# A nanobody against ribosomal protein uL29

The target is bacterial large ribosomal subunit protein uL29.

Target sequence: MKAKELREKSIEELRNSQTELKEQLFKLRFQKATGQIQNPAKIRMVRRDIARLETILAERLKEAE

Starting nanobody, numbered sequentially along the chain: QVQLVESGGGLVQAGGSLRLSCAASGSTSGLFTMGWYRQAPGKQRELVAAILNSGLAGYGDFVKGRFTISRGNAKNTVYLQMNSLSVEDTAVYYCAAERFIGGGELEEYWGQGTQVTVSS

Computed backbone of the complex, before any changes:
């Protein structure tokens, strides 16, 4: 997910996206642990998306102060 | 700091049941995942079950419907109900918890482990 797209989201939308990404990471980690994962690189991609989202969310929360 | 204390392990005959408990204490705010791993002698540690704050749970393939993970009312305790145990389930069972620490990284906390021994 590109940073530009994330910066267009509201704080509420970013929090919802954060929850969705974390749940996705949970499911992928289970798929890897059980040998069912089809794309192991997806775990790293989702972790990267979480990191980018958290950075943008922190910036937005700081601006709202 | 998070401390995890397991209980409920012991010796059981094949076909029997055990219920493991894990209580988290300390700075438990923000824990994302709690769950159970196990390690038999000479084998790698493997994921048994985990549960999110939302209640979404997952299980390792070897569980085959025999184990159930749940959260206690206080949400700082998780349980693992283990039914239809076989000798292959003999292992040290570890409680684990995870928290996001920024940058997409997880910090892991581990209990000391509780022995489960299944006799034939």
């Amino acid at each position: 997910m590109k940073a530009k797209e994330l910066r267009e989201k509201s704080i509420e939308e970013l929090r919802n996206s954060q929850t969705e990404l974390k749940e996705q990471l949970f499911k992928l980690r289970f798929q890897k642990a059980t040998g069912q994962i089809q794309n192991p690189a997806k775990i790293r991609m989702v972790r990267r998306d979480i990191a980018r989202l958290e950075t943008i969310l922190a910036e937005r929360l700081k601006e709202a102060e | 700091q998070v401390q995890l204390v397991e209980s409920g392990g012991g010796l059981v005959q094949a076909g029997g049941s055990l219920r493991l408990s894990c209580a988290a204490s300390g700075s438990t705010s923000g824990l994302f995942t709690m769950g159970w791993y196990r390690q038999a002698p000479g084998k790698q540690r493997e994921l048994v079950a985990a549960i999110l704050n939302s209640g979404l749970a997952g299980y390792g393939d070897f569980v085959k419907g025999r184990f159930t993970i749940s959260r206690g009312n206080a949400k700082n305790t998780v349980y693992l109900q283990m039914n239809s145990l076989s000798v292959e389930d003999t292992a040290v069972y570890y409680c684990a918890a995870e928290r996001f620490i920024g940058g997409g990284e997880l910090e892991e906390y581990w209990g000391q482990g509780t022995q489960v021994t299944v006799s034939s």

All structures and outcomes described here are computed predictions, and none has been verified by measurement.

## CDR3 and its neighbors

What happens when the binder takes F100->Y and G103->I in CDR3?

Computed binding goes down, so the starting design stays. Binder F100 originally rests against target K22, L25 and I50, while the G103 backbone hydrogen-bonds to target E54. The model cannot place the variant reliably. A hydroxyl may suit that greasy patch poorly, or the loop may need glycine's flexibility.

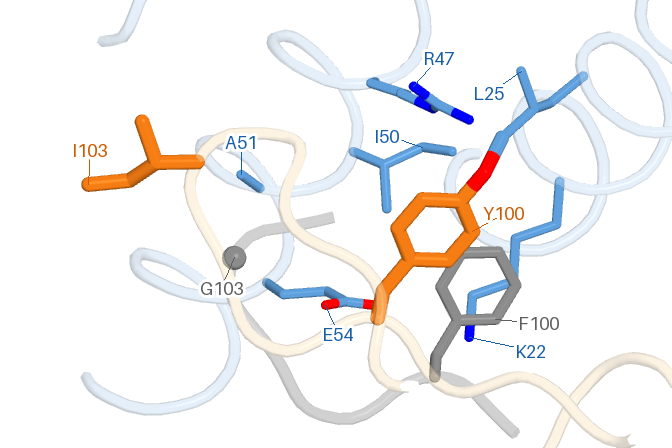
F100->Y and G103->I near target K22, L25, I50 and E54, with old side chains gray, new ones orange and target residues blue. In every panel, a dashed line is a polar contact in that particular model; the description keeps to bonds found in a majority of the models.

What does reversing a CDR3 charge with E108->K do?

It is predicted to be beneficial and is carried forward. Binder E108 only grazes target R29, and K108 puts a positive charge near that arginine, which does not explain the gain. Elsewhere, binder F32 picks up target L25 and binder L56 picks up target E23, while G103 loses its hydrogen bond.

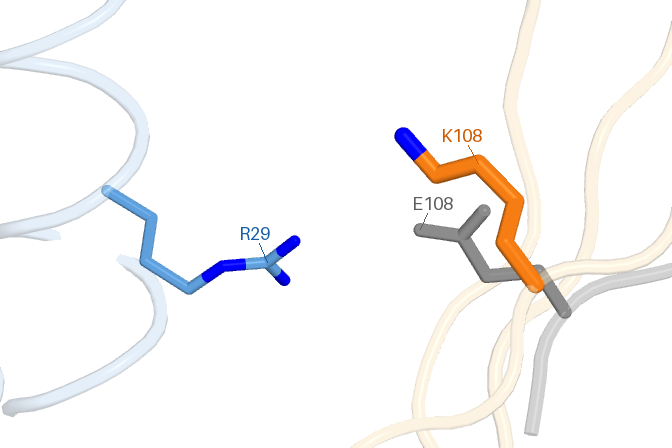
Binder E108->K beside target R29.

How does the binder fare with T33->S in CDR1 and E105->G in CDR3?

The pair is predicted to be neutral and is not kept. Binder position 33 loses steady contact with target F26, and glycine removes the salt bridge from E105 to target R47. That bridge may contribute little, although the two substitutions could also offset each other.

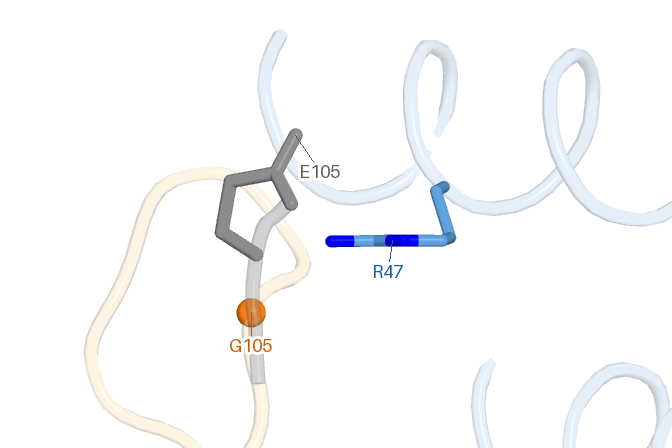
Binder E105->G beside target R47.

What about T33->V together with G104->A?

This variant ranks lower than the best design so far and has no dependable pose. Beforehand, binder T33 lies against target F26, and the G104 backbone hydrogen-bonds to target R47. Alanine might disfavor the backbone shape behind that bond, but valine could equally be responsible.

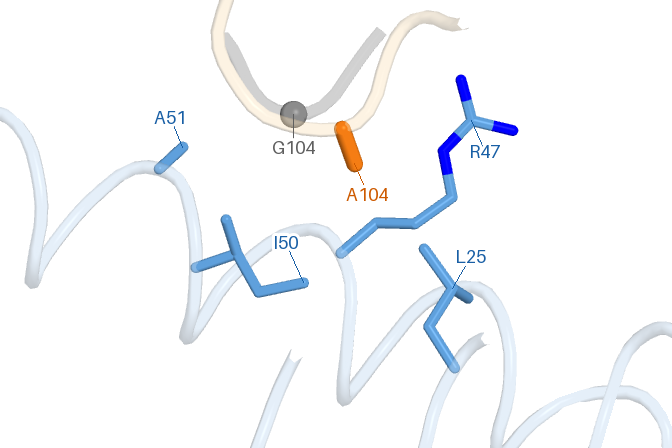
Binder G104->A among target L25, R47, I50 and A51.

## CDR1 and CDR2 around target F26 and F30

Does removing a CDR2 hydroxyl with Y59->F matter?

Computed binding is essentially unchanged, and Y59 stays. Either ring only brushes target F30 and T34, which suggests that the hydroxyl does little at this edge of the interface.

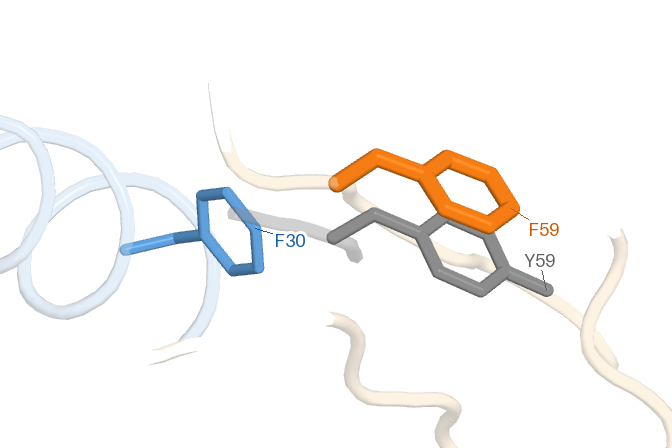
Binder Y59->F beside target F30.

What follows from enlarging two side chains with T33->L and Y59->W?

The pair is expected to reduce affinity and is set aside. Binder L33 meets target F26 just as threonine does, while W59 skims target F30 and no longer reaches T34. The added bulk finds no new partners, but these small differences do not explain the decline.

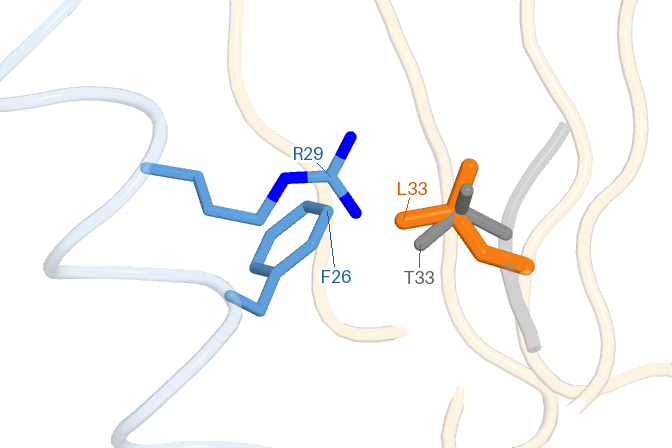
Binder T33->L near target F26 and R29.

How does CDR2 respond to A50->W and G58->I?

By the model, this design is less likely to bind, and it is dropped. Binder W50 reaches beyond alanine's partner, target F26, to R29 and F30, and I58 presses on F30 where glycine hardly touches. Other contacts rearrange: binder S54 gains a hydrogen bond to target E23, while binder L56 loses target E23 and F26. The larger residues may make their contacts at their neighbors' expense.

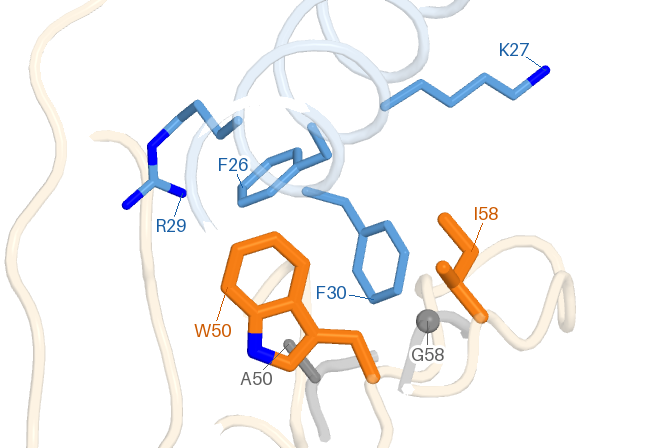
Binder A50->W and G58->I with target F26, K27, R29 and F30.

What comes of changing adjacent CDR1 residues with F32->L and T33->M?

Computed binding falls, and neither is adopted. In the best design so far, binder F32 covers target K22, L25 and F26, with T33 also against F26. The variant has no trustworthy placement, so crowding by the longer methionine is only a possibility.

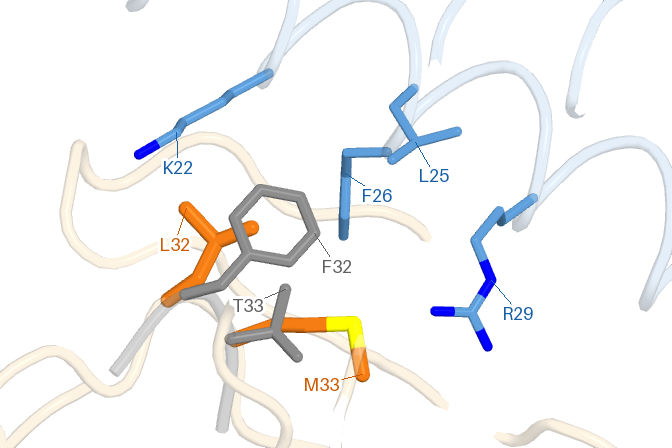
Binder F32->L and T33->M with target K22, L25, F26 and R29.

And if F32->L comes with T33->S and L52->A?

The design ranks higher, and all three substitutions are kept. Binder L32 retains target K22, L25 and F26, and S33 still meets F26. Binder A52 keeps target F26 but gives up E23, and binder K108 no longer sits close to target R29. Smaller side chains may let the loops settle around the F26 ring, though no single substitution can take the credit.

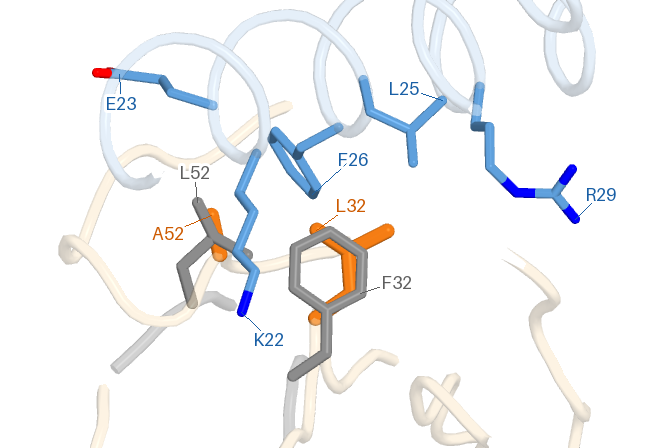
Binder F32->L and L52->A with target K22, E23, L25 and F26.

## The loops around target L25 and R29

What is the effect of L31->I in CDR1 with E98->D in CDR3?

Together they are expected to enhance affinity, and both are carried forward. Binder position 31 has no lasting target contact in either form. D98 preserves the salt bridge to target R29 on a shorter side chain, without glutamate's additional packing. Binder L106 gains target L25, and K108 returns to the vicinity of target R29. A subtle resettling of CDR3 is plausible, but an indirect effect of I31 cannot be excluded.

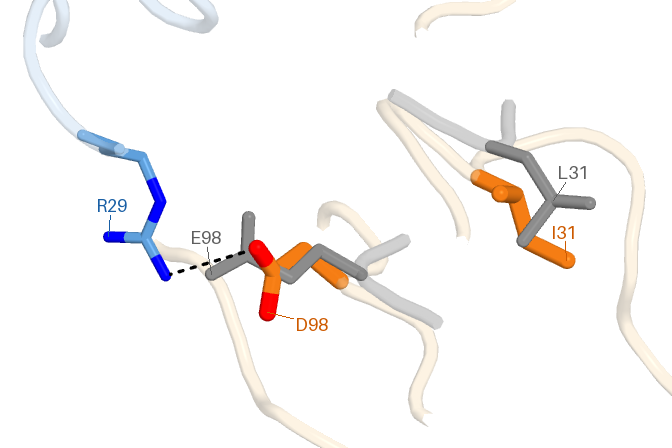
Binder E98->D and L31->I, shown with target R29.

Where do L32->F, G58->A and E105->G leave the design?

They are predicted to be deleterious and are discarded. Binder F32 keeps target L25 but trades K22 for R29, and A58 makes firmer contact with target F30. G105 again forfeits the salt bridge to target R47. Since that loss is tolerated in an earlier round, it is not clearly the cause here.

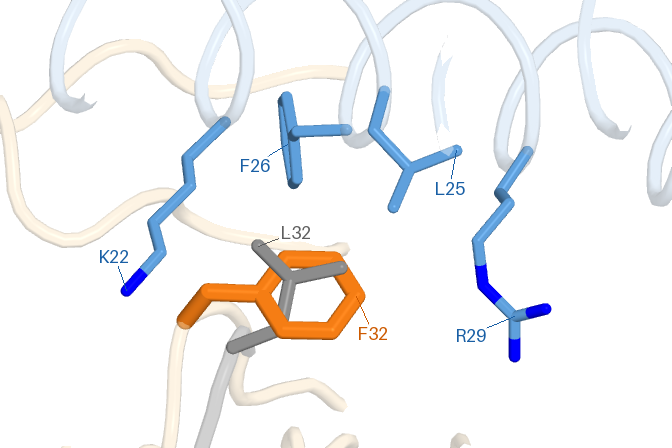
Binder L32->F among target K22, L25, F26 and R29.

What if all three loops change, through S33->W, L56->V and F100->V?

Computed binding drops sharply, and the model finds no convincing arrangement for the complex. In the retained design, binder S33 touches target F26, L56 lies on target F26 and K27, and F100 covers target K22, L25 and I50. Tryptophan may overfill a tight site, while the valines may fall short of surfaces that longer residues reach.

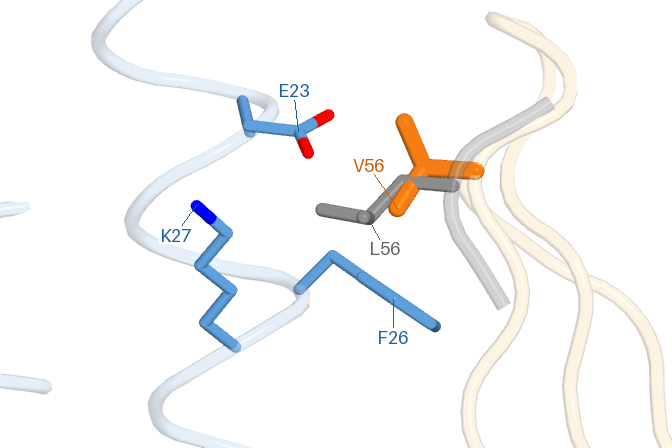
Binder L56->V near target E23, F26 and K27.

## CDR2 beside target K27 and F30

How do A57->P and G58->M affect the design?

Computed binding goes up, and both join the best design so far. Where glycine offers almost nothing, binder M58 lies across target F26, K27 and F30. Framework residue L47 also gains target T34. Flexible, nonpolar methionine plausibly suits the aromatic rings and lysine's hydrocarbon stem. Position 57 has no steady target contact before or after, although proline could help by stiffening the loop.

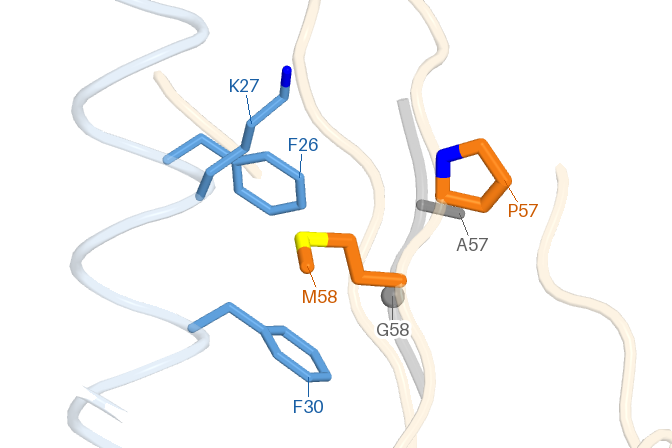
Binder G58->M and A57->P with target F26, K27 and F30.

What does M58->W do alongside G103->M?

The variant ranks far lower, so M58 and G103 remain. Binder W58 keeps target F26 and F30 but exchanges K27 for Q31, and framework L47 loses target T34. M103, like glycine, only skims target A51. The rigid indole may fit less well than methionine, or CDR3 may suffer from losing a glycine.

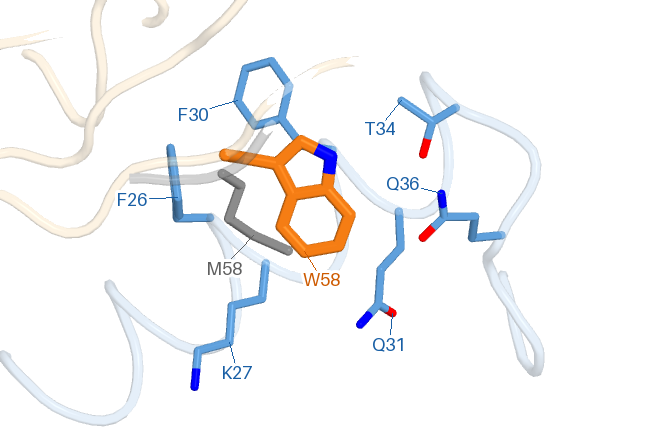
Binder M58->W among target F26, K27, F30, Q31 and T34.

## Polar and nonpolar contacts along the target helix

How does the model judge Y59->F with D98->L?

It finds the design much less likely to bind, and the pair is rejected. Binder position 59 stays at the fringe of target F30, but L98 cannot form aspartate's salt bridge to target R29. Binder L106 also loses target L25. Because Y59->F alone is neutral in an earlier design, replacing the acid is the likelier cause.

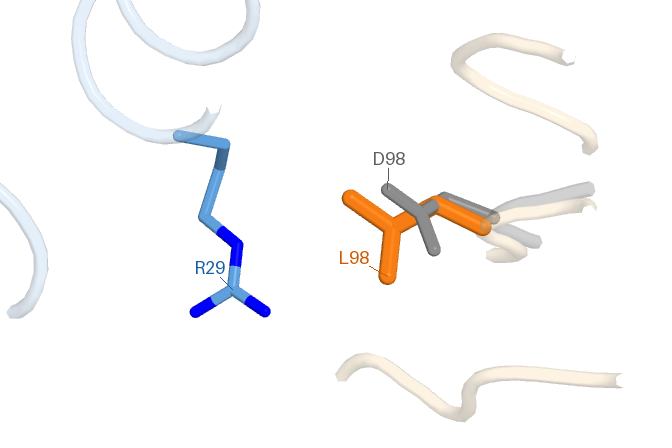
Binder D98->L beside target R29.

What happens with the polar substitutions L56->N, F100->Q and L106->Q?

They are predicted to be strongly deleterious and are not kept. Binder L56 normally covers target E23, F26 and K27, F100 covers target K22, L25 and I50, and L106 covers target L25 and R29. No reliable pose emerges for the variant. Amides are probably poor replacements against these nonpolar side chains and the carbon stems of the charged ones.

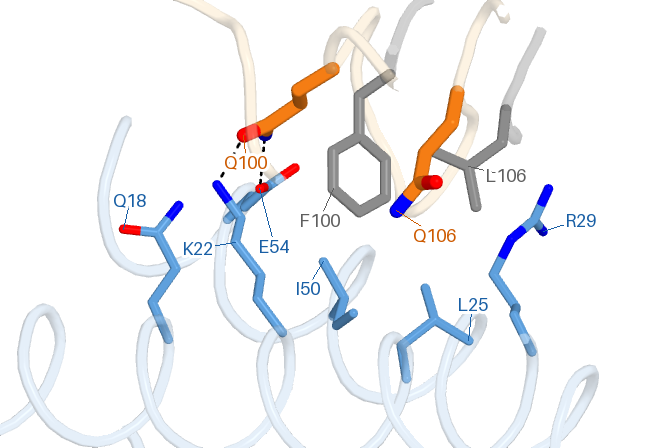
Binder F100->Q and L106->Q near target K22, L25, R29 and I50.

What results from pairing L32->F with M58->A?

Computed binding goes down, leaving the best design so far unchanged. Binder F32 touches the same target residues as leucine, while A58 retains target F26 and F30 but cannot reach K27. Binder L106 loses target L25 too. Methionine's reach may matter, though this round does not separate it from the change at 32.

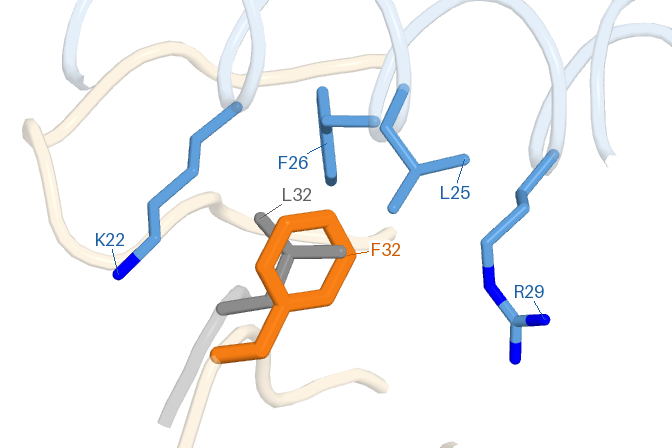
Binder L32->F beside target K22, L25, F26 and R29.

How do A52->I and L106->Q play out?

They are expected to reduce affinity greatly, and neither is retained. Binder I52 adds target E23 to its contact with F26, while Q106 replaces leucine's packing against target L25 and R29 with a hydrogen bond to R29. The binder shifts, gaining backbone hydrogen bonds through G103 and G104, but L32 loses target L25 and L56 loses target E23 and F26. The new polar contacts apparently fail to repay the disturbed packing.

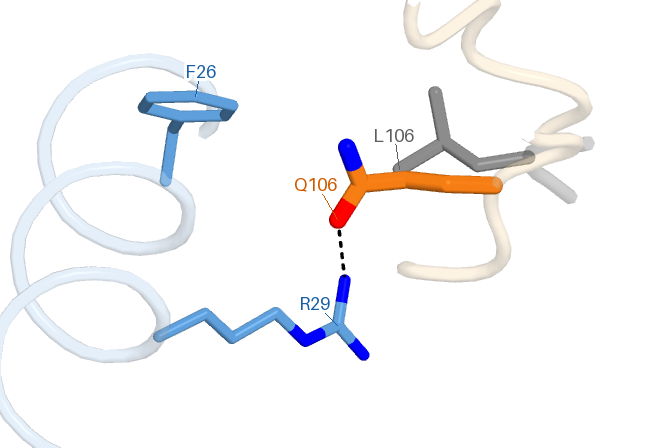
Binder L106->Q near target F26 and R29, with the old binder laid onto the new pose.

## The interface as a whole

The best design overall ranks far higher than the start and carries L31->I, F32->L, T33->S, L52->A, A57->P, G58->M, E98->D and E108->K.

Final sequence: QVQLVESGGGLVQAGGSLRLSCAASGSTSGILSMGWYRQAPGKQRELVAAIANSGLPMYGDFVKGRFTISRGNAKNTVYLQMNSLSVEDTAVYYCAADRFIGGGELEKYWGQGTQVTVSS

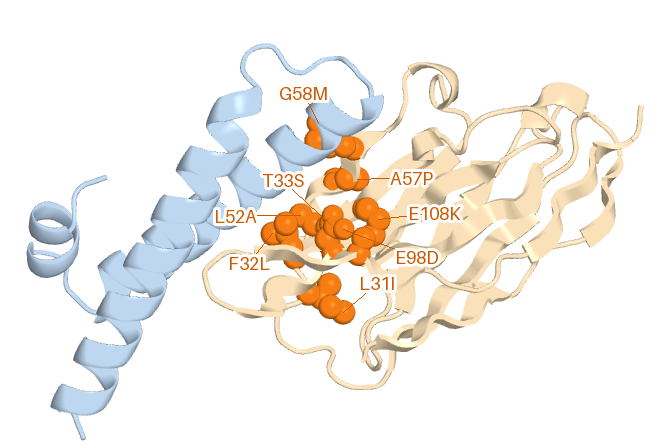
The final complex, with the target pale blue, the binder pale orange and side chains that differ from the start as orange spheres.

The predictions favor a close, largely nonpolar fit around target F26 and F30. On the binder, that means small residues at 33, 50 and 52, leucines at 32, 47 and 56, and flexible methionine at 58. Binder F100 and L106 extend this cover over target L25.

Among polar contacts, the predictions most clearly favor an acid at binder 98 facing target R29. Binder S54 and D61 hydrogen-bond to target E23 and Q36, respectively, but are never varied, and the case for binder E105 pairing with target R47 is mixed. Lysine is preferred to glutamate at binder 108, for no evident reason.

Designs rank lower when they enlarge binder 33, 50 or 52, put tryptophan at 58, remove the acid at 98, make 56, 100 or 106 more polar, or replace the glycines at 103 and 104. These warnings all come from combined substitutions, so each is a tendency in the predictions and not an isolated effect.